How does an antibody grip a surface made mostly of loops, where acidic and basic side chains lie among small nonpolar patches and exposed backbone? This site on a fimbrial subunit from Proteus mirabilis poses that problem, since polar groups that lose their water need new partners. All structures and binding outcomes here are computed predictions, not measurements.

The target: MTNELRFFFGKNVGINKVDGINYTESVNYTLVCDANLKGWDLGLSIIGPKTQFDEAALQTNIPDLGIHLTQDGKPFKLNERIAISPDSPPVIQAVPVKRPGSTLPEGAFEVSATLLAEYQ

The starting antibody Fv: VH: EVQLLESGGGLVQPGGSLRLSCAASGFTFSDYAMSWVRQAPGKGLEWVSAISADGSSTYYADSVKGRFTISRDNSKNTLYLQMNSLRAEDTAVYYCVKDGGDSWPYDPEGQESWGRGTTVTVSS VL: QSVLTQPPSVSEAPGQRVTIACSGSSSNIKSLSLSWYQQLPGKAPTLLIYYNDERPSGVSDRFSGSKSGTSASLAISGLQSEDEADYYCAARIKNANIWVFGGGTKVTVL

Predicted structure:
């Protein structure tokens, strides 16, 4: 099962507001599991390019700007599978982050990634 | 080895002032956010204040806003807490806490460290 | 208001398993990163669990954390006398820029 995740921020990103907290959004998703595969390990991953400064941050078109992802409050590293329970799927949140010590340009951006759920 | 050594505690009258210091060694001090956490006698832990690695952002618990000021001097590897208008309820052991990262309130990554604390007593 | 609630004390015999609950307000703590601290008598707190269930280097695998819905739990298996301490759950409430501790749980080894 795959879903496209899309992230969009408006034209003016306040550089002192990009702090890993502001603009936090919940990722809406639904797991639809095949009942015939009951008892199999279920894994969840977010596929996309990661930043150089944060393994849980999706690289945007702005080099010093990433989208940090969490699952149940814990960093959700890109391209790494986590074991999940379909009865209690993790809360996934996304928040913009910047490379430490950098200054961001103003502007809008959009980036996408793939949410992948798979049996093992 | 990370070492955090608090000092400046003591006995002070209500309405008085006190400045706590935390001398840091064993890590690159300027790379990490820092906090003060206190514990009143026989009570639990209470977060007081935090500061980002470069000092540009400061944070305070509501109970101390307007009375306490956190600061740091990265050239001296020292964290400070200026406590003004002290009250009896400020009586506690004050711990210096090294965060796991450079910004706050980002979660620790297993690198959090606590000092041994310094005692502040506010009493007539 | 996010308040973390813990039982004031738990007791168990050596070698047994003890579990300490940490509950949020009616608000869901599922999105929070829970941590746990051990405070030995007369000592400063030390980090025991972070990111809900991860152990820092050097922490015994007898300590485990979990989180489900509005509740988190610390388990201590193979209970030993040196485990007598106060244990605190904690979370950073990022949108409020605060760090919240539970009230603490005293573990007694019978």
């Amino acid at each position: 099962m795959t879903n496209e995740l899309r992230f969009f921020f408006g034209k003016n990103v306040g550089i002192n507001k990009v702090d890993g907290i502001n603009y936090t959004e919940s990722v809406n998703y639904t797991l639809v599991c095949d009942a015939n595969l009951k008892g199999w390990d279920l894994g969840l991953s977010i596929i996309g390019p990661k930043t150089q400064f944060d393994e849980a941050a999706l690289q945007t078109n702005i080099p010093d700007l990433g989208i940090h992802l969490t699952q149940d409050g814990k960093p959700f590293k890109l391209n790494e599978r986590i074991a999940i329970s379909p009865d209690s799927p993790p809360v996934i949140q996304a928040v913009p982050v910047k490379r430490p010590g950098s200054t961001l340009p103003e502007g809008a951006f959009e980036v996408s990634a793939t949410l992948l759920a798979e049996y093992q | 080895e990370v070492q955090l050594l608090e000092s400046g505690g003591g006995l002070v009258q209500p309405g008085g002032s006190l400045r706590l210091s935390c001398a840091a060694s064993g890590f690159t001090f300027s790379d990490y956010a820092m906090s003060w956490v206190r514990q009143a006698p026989g009570k639990g832990l209470e977060w007081v204040s935090a500061i980002s690695a470069d000092g540009s952002s400061t944070y305070y618990a509501d109970s101390v806003k307007g009375r306490f000021t956190i600061s740091r001097d990265n050239s001296k590897n020292t964290l400070y807490l200026q406590m003004n208008s002290l009250r009896a309820e400020d009586t506690a052991v004050y711990y210096c806490v090294k965060d796991g990262g450079d910004s706050w309130p980002y979660d620790p990554e297993g690198q959090e460290s606590w000092g041994r604390g310094t005692t502040v007593t506010v009493s007539s | 208001q996010s308040v973390l609630t813990q039982p004031p004390s738990v007791s168990e015999a050596p070698g047994q398993r003890v579990t300490i609950a940490c509950s949020g307000s009616s608000s869901n703590i599922k999105s929070l990163s829970l941590s746990w601290y051990q405070q030995l008598p007369g000592k400063a707190p030390t980090l025991l669990i972070y990111y809900n269930d991860e152990r820092p280097s050097g922490v015994s695998d007898r300590f485990s954390g979990s989180k489900s819905g509005t509740s988190a739990s610390l388990a201590i298996s193979g209970l030993q006398s040196e485990d007598e301490a106060d244990y605190y759950c904690a979370a950073r409430i990022k949108n409020a820029n605060i760090w919240v501790f539970g009230g603490g749980t005293k573990v007694t080894v019978l």

Numbering runs sequentially along each chain. Residues marked heavy or light belong to the antibody, and the parent sequence is the best design so far.

## Design 1: heavy 56

Does the binder attach better after heavy S56D? No, it is predicted to attach about as before. Neither serine nor aspartate at this CDR-H2 position touches the target steadily, so the added charge has no evident partner. The parent sequence stays.

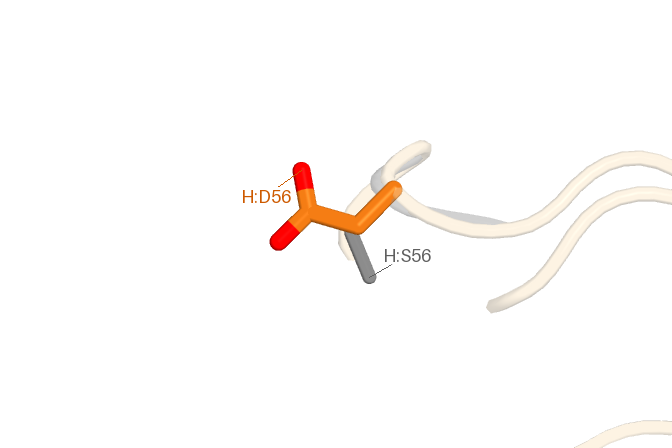
Heavy S56D, with the old side chain gray and the new orange; target residues, blue in other close-ups, are too distant to appear. Each close-up shows one of several predicted models, with close polar atoms joined by dashes; the text counts only contacts that most of the models share.

## Design 2: light 33

What verdict does light S33L earn? Very unfavourable; predicted binding falls sharply. In CDR-L1, light Ser33 rests against target Gly73, whereas the leucine variant cannot be placed reliably. Glycine lets a partner approach its backbone closely, so there may be no room for leucine. Serine stays.

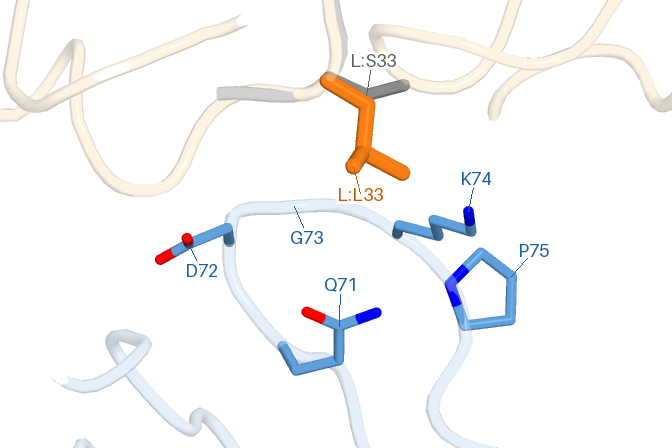
Light S33L, laid onto the earlier pose beside target Asp72, Gly73 and Lys74.

## Design 3: heavy 106

How does heavy Y106R compare with the parent sequence? It probably matches it in predicted binding. Neither side chain holds a steady contact from this CDR-H3 position, although the pose shifts and heavy Pro105 leaves target Ile21. The mutation is dropped.

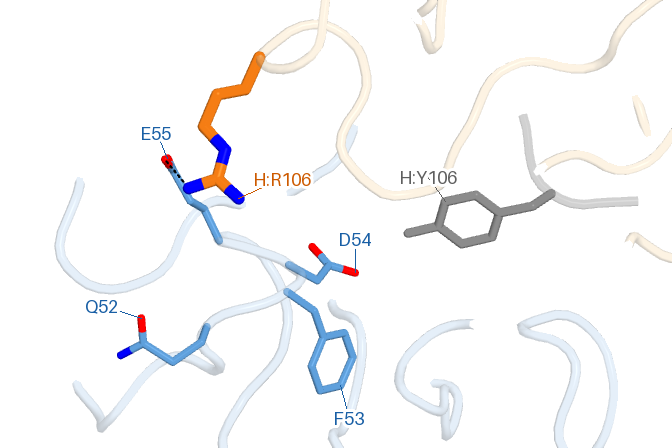
Heavy Y106R near target Phe53, Asp54 and Glu55, with the old binder overlaid on the new pose.

## Design 4: light 31 and 32

True or false: light S31A/L32N binds less tightly than the parent sequence? False; it is predicted to bind more tightly, and both mutations are kept.

Light Ala31 still lies against target Val91 and adds a backbone-to-backbone hydrogen bond with target Gly73. Light Asn32, like the leucine, only grazes the target. As the pose shifts, heavy Ser56 hydrogen-bonds to the target's Asn16 backbone and heavy Ser57 and Tyr59 to its Asp19, while light Lys30 leaves target Pro90. The gain may reflect this reseating, but neither mutation can be credited alone.

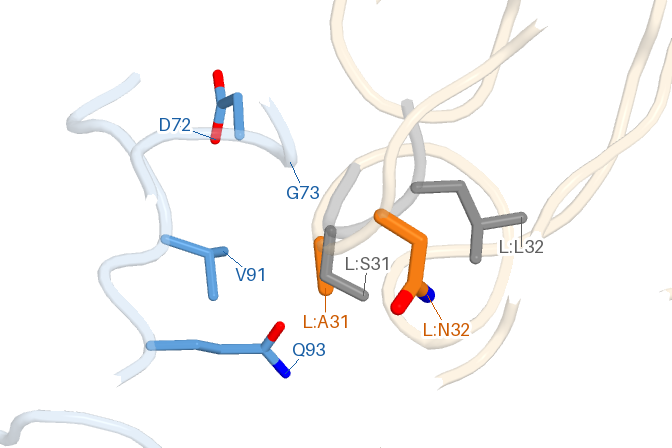
Light S31A/L32N with target Asp72, Gly73, Val91 and Gln93.

## Design 5: CDR-H1 and CDR-L1

Should I expect heavy D31N with light A31P/S33I to boost binding? No, expect a steep decline. Light Pro31 keeps alanine's contacts, and light Ile33 still meets target Gly73. Heavy Asn31 loses a faint touch on target Pro100, heavy Ser57 loses its bond to target Asp19, and light Lys94 gains one to target Gln93. These changes hardly explain the drop, though crowding at light 33 would fit design 2. Nothing is kept.

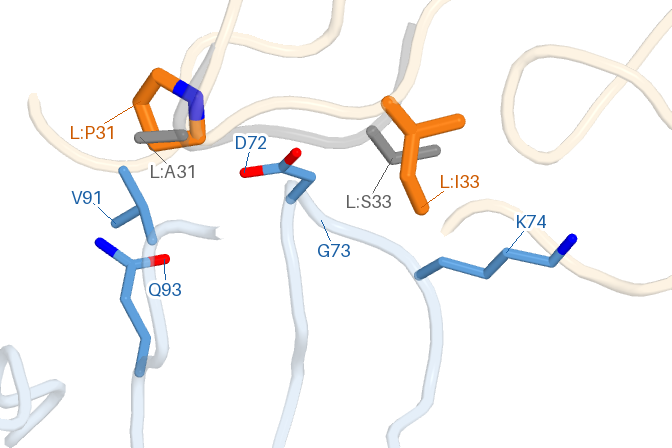
Light A31P/S33I with target Asp72, Gly73 and Val91.

## Design 6: heavy 59

Is the binder improved by heavy Y59S? It appears so in the prediction, and serine is carried forward. In CDR-H2, the tyrosine hydrogen-bonds to target Asp19 and Asn22 and leans on target Ile21; serine does none of this. However, heavy Trp104 gains contact with target Val97, and heavy Pro105 with target Pro100. Removing the ring may let CDR-H3 settle better in this particular background.

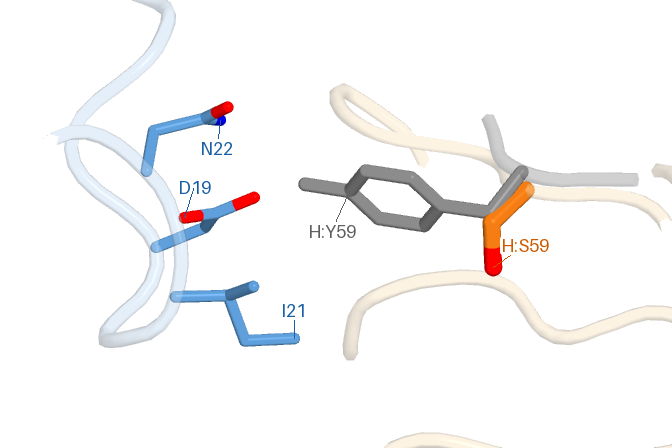
Heavy Y59S with target Asp19, Ile21 and Asn22.

## Design 7: heavy 104

Could you say whether heavy W104Y makes the binder attach better? No better; modelled binding is about as before. Tryptophan covers target Asp19, Gly20, Val97 and Lys98. Tyrosine keeps the Asp19 and Val97 contacts and hydrogen-bonds to the Lys98 backbone, perhaps an even trade of surface for a polar bond. The parent sequence stays.

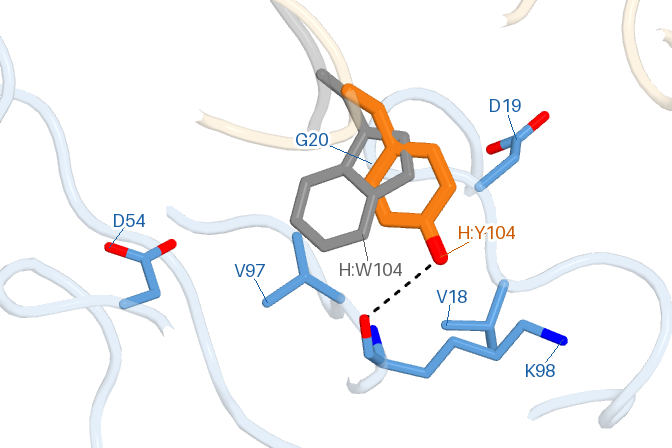
Heavy W104Y with target Asp19, Gly20, Val97 and Lys98.

## Design 8: three loops

What is the verdict on heavy S57N/W104Y with light N95I? Favourable; predicted binding goes up, and all three are kept.

In CDR-L3, light Ile95 reaches target Thr24 and Gln93, where asparagine makes no lasting contact. Heavy Asn57 preserves the hydrogen bond to target Asp19 and moves its packing to target Ile21. Heavy Tyr104 again bonds to the target's Lys98 backbone. Since W104Y alone is neutral, the new packing elsewhere plausibly helps, but the contributions cannot be separated.

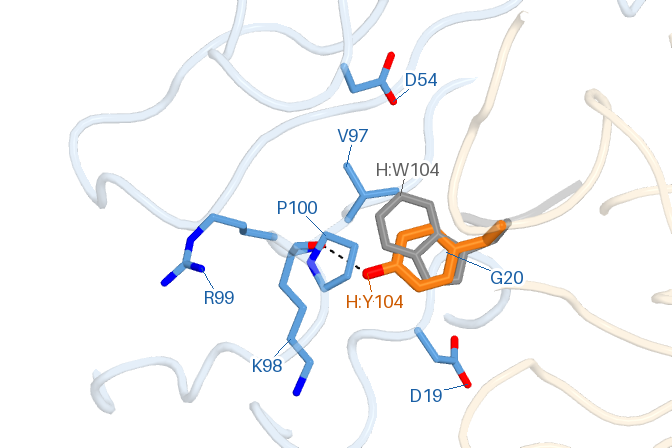
Heavy W104Y with target Asp19, Gly20, Val97 and Lys98.

## Design 9: heavy 59 and 102

How does heavy S59Y/D102Y measure up? It probably matches the parent sequence in computed binding and is not kept. Heavy Tyr59 regains target Asp19 and Ile21, while heavy 102 remains without steady contact. Heavy Asp54 gains a salt bridge to target Lys98, but heavy Asn57, light Lys30 and light Ile95 each lose some packing. The gains and losses may cancel.

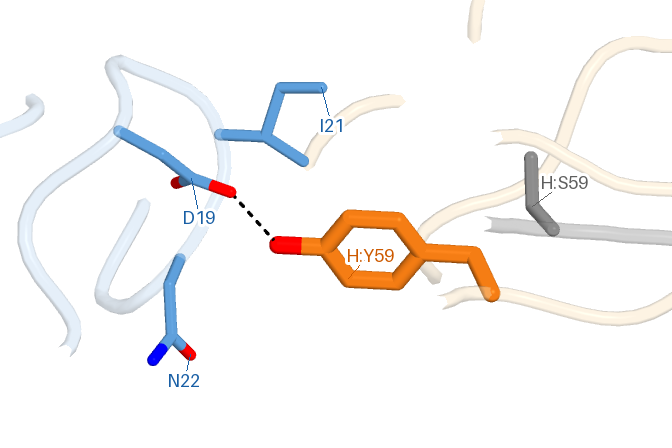
Heavy S59Y with target Asp19, Ile21 and Asn22.

## Design 10: heavy 56, 59 and 108

True or false: heavy S56D/S59Y/P108R binds less tightly than the parent sequence? False; predicted binding is roughly equal. Heavy Tyr59 bonds to target Asp19 and Asn22, while heavy Asp56 and Arg108 merely brush the surface. The pose shifts, parting heavy Tyr104 from target Val97 and heavy Tyr106 from target His68. CDR-H2 seems to gain at the expense of CDR-H3, and the parent sequence stays.

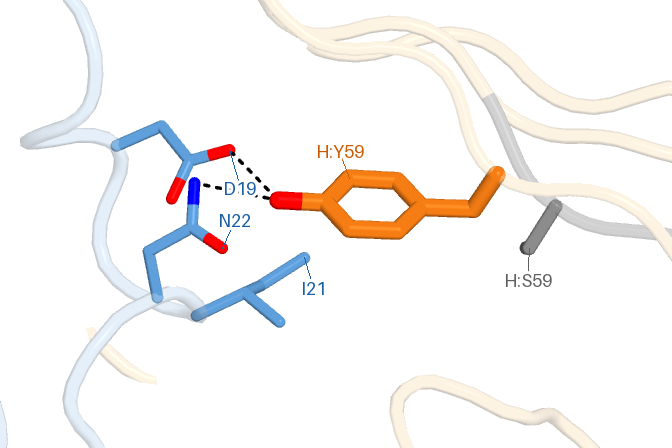
Heavy S59Y beside target Asp19, Ile21 and Asn22.

## Design 11: heavy 57 and light 33

Should I expect a boost from heavy N57R with light S33K? No, expect a large decline. In a shifted pose, heavy Arg57 trades target Asp19 and Ile21 for Asn22, and light Lys33 still meets target Gly73. New polar contacts form elsewhere, but heavy Tyr104 and Tyr106 lose packing. Bulk at light 33 is again suspect, though the arginine may contribute. Both are dropped.

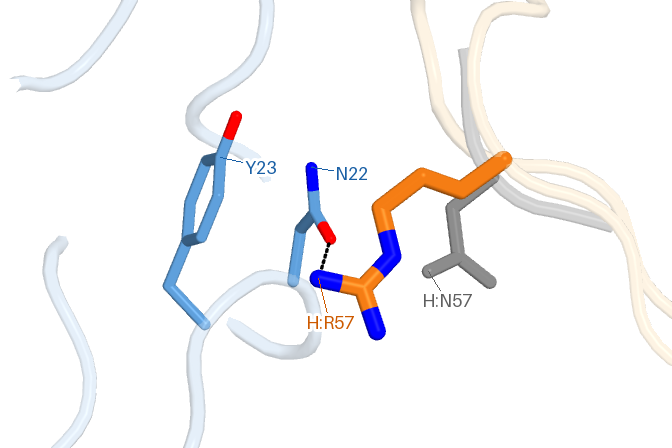
Heavy N57R near target Asn22 and Tyr23, with the old binder overlaid on the new pose.

## Design 12: heavy 52, light 30 and 97

Is the binder improved by heavy S52L with light K30R/N97L? It appears not; predicted binding worsens greatly, and none is kept.

Heavy Leu52 gains packing against target Asp19 and Ile21, and light Leu97 stays on that isoleucine. Light Arg30 retains the salt bridge to target Asp72 but loses lysine's packing there and its hydrogen bond to target Ser88. Light Ser33, light Ile95 and heavy Asn57 also lose contacts. The larger side chains may disturb the fit, though no single cause is isolated.

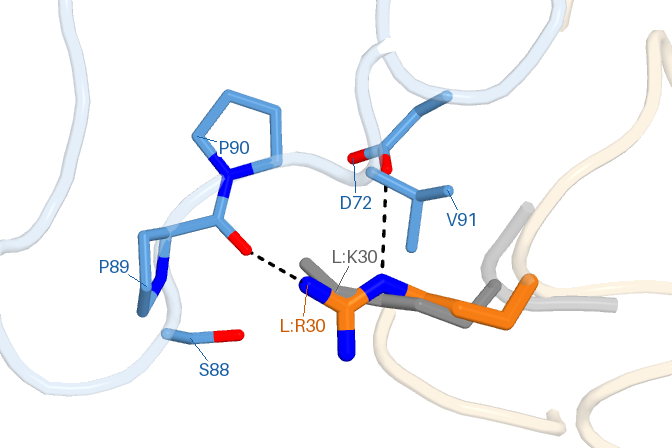
Light K30R with target Asp72, Ser88, Pro89 and Val91.

## Design 13: light 51, 52 and 95

Does the binder attach better after light Y51W/N52Q/I95L? No, it is modelled to attach about as before. In CDR-L2, light Trp51 lies on target Lys74 and Pro75 as tyrosine does, and light Gln52 keeps the bond to the target's Asp72 backbone. Light Leu95 holds target Thr24 but loses Gln93. Conserving each side chain's chemistry seems sufficient, and the parent sequence stays.

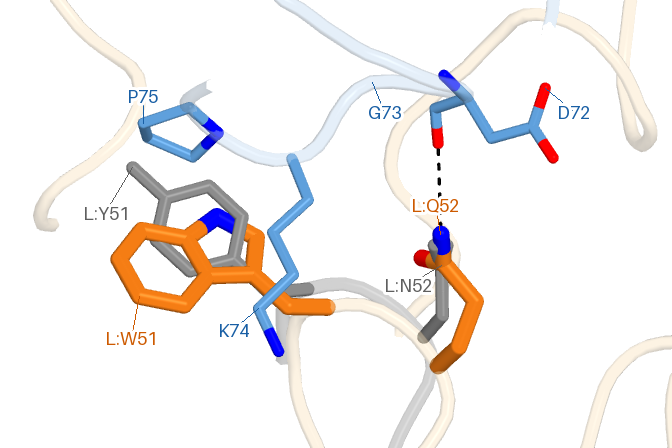
Light Y51W/N52Q with target Asp72, Gly73, Lys74 and Pro75.

## Design 14: CDR-H3 and CDR-L3

What verdict goes to heavy Y104G with light I95K/N97K? Neutral; predicted binding is flat, and none is kept.

Without the ring, heavy Gly104 only skims the target. Light Lys95 keeps target Thr24, and light Lys97 keeps target Ile21 while adding a bond to Asn22. Heavy Asn57 leaves target Asp19 and Ile21, but CDR-H2 gains a salt bridge to target Lys98 and bonds to the target's Asn16 backbone. These polar contacts may offset the lost packing.

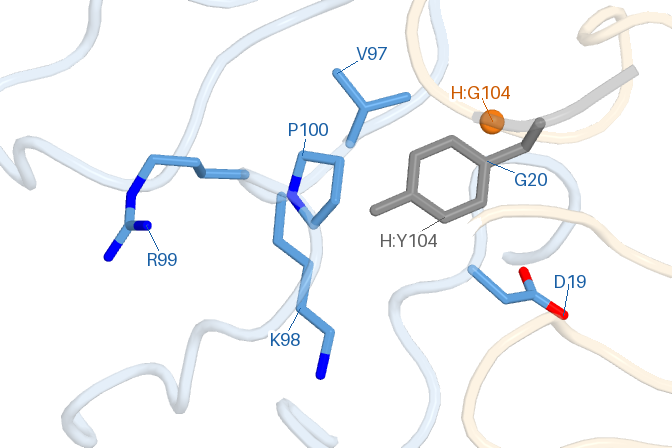
Heavy Y104G with target Asp19, Gly20, Val97 and Lys98.

## What does this target want?

Design 8 is the best overall, with far better predicted binding than the start and a confidently modelled interface. It carries heavy S57N/Y59S/W104Y and light S31A/L32N/N95I.

Its sequence: VH: EVQLLESGGGLVQPGGSLRLSCAASGFTFSDYAMSWVRQAPGKGLEWVSAISADGSNTSYADSVKGRFTISRDNSKNTLYLQMNSLRAEDTAVYYCVKDGGDSYPYDPEGQESWGRGTTVTVSS VL: QSVLTQPPSVSEAPGQRVTIACSGSSSNIKANSLSWYQQLPGKAPTLLIYYNDERPSGVSDRFSGSKSGTSASLAISGLQSEDEADYYCAARIKIANIWVFGGGTKVTVL

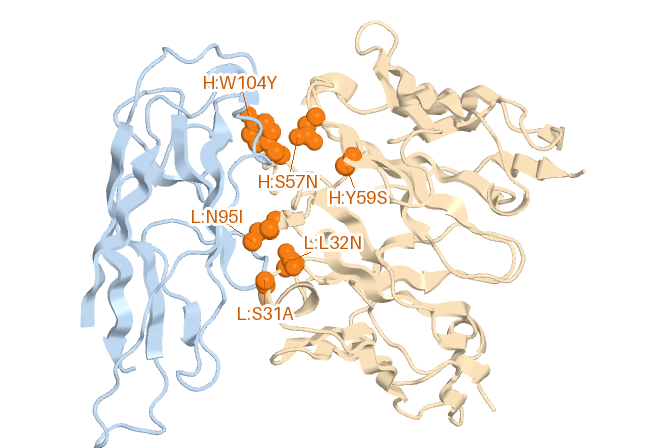
The final complex, with the target pale blue, the binder pale orange and side chains that differ from the start as orange spheres.

The predictions favour a close light-chain fit around the target loop from Asp72 to Pro75. Small light Ala31 and Ser33 meet target Gly73. Light Lys30 pairs with target Asp72, whose backbone bonds to light Asn52 and Lys67. Acidic light Asp53 and Glu54 pair with target Lys74, beside an aromatic ring at light 51.

Elsewhere, they favour a compact hydrogen-bonding residue at heavy 57 for target Asp19, and a side chain at light 95 with enough hydrocarbon to meet target Thr24. Serine suffices at heavy 59. Heavy Tyr104 covers target Val97 and heavy Tyr106 covers target His68, though neither ring appears essential in the backgrounds tried.

Above all, the predictions argue against enlarging light Ser33, since every design that does so fares far worse. They also disfavour heavy S52L combined with light K30R/N97L, and show no reward for charges that lack a partner.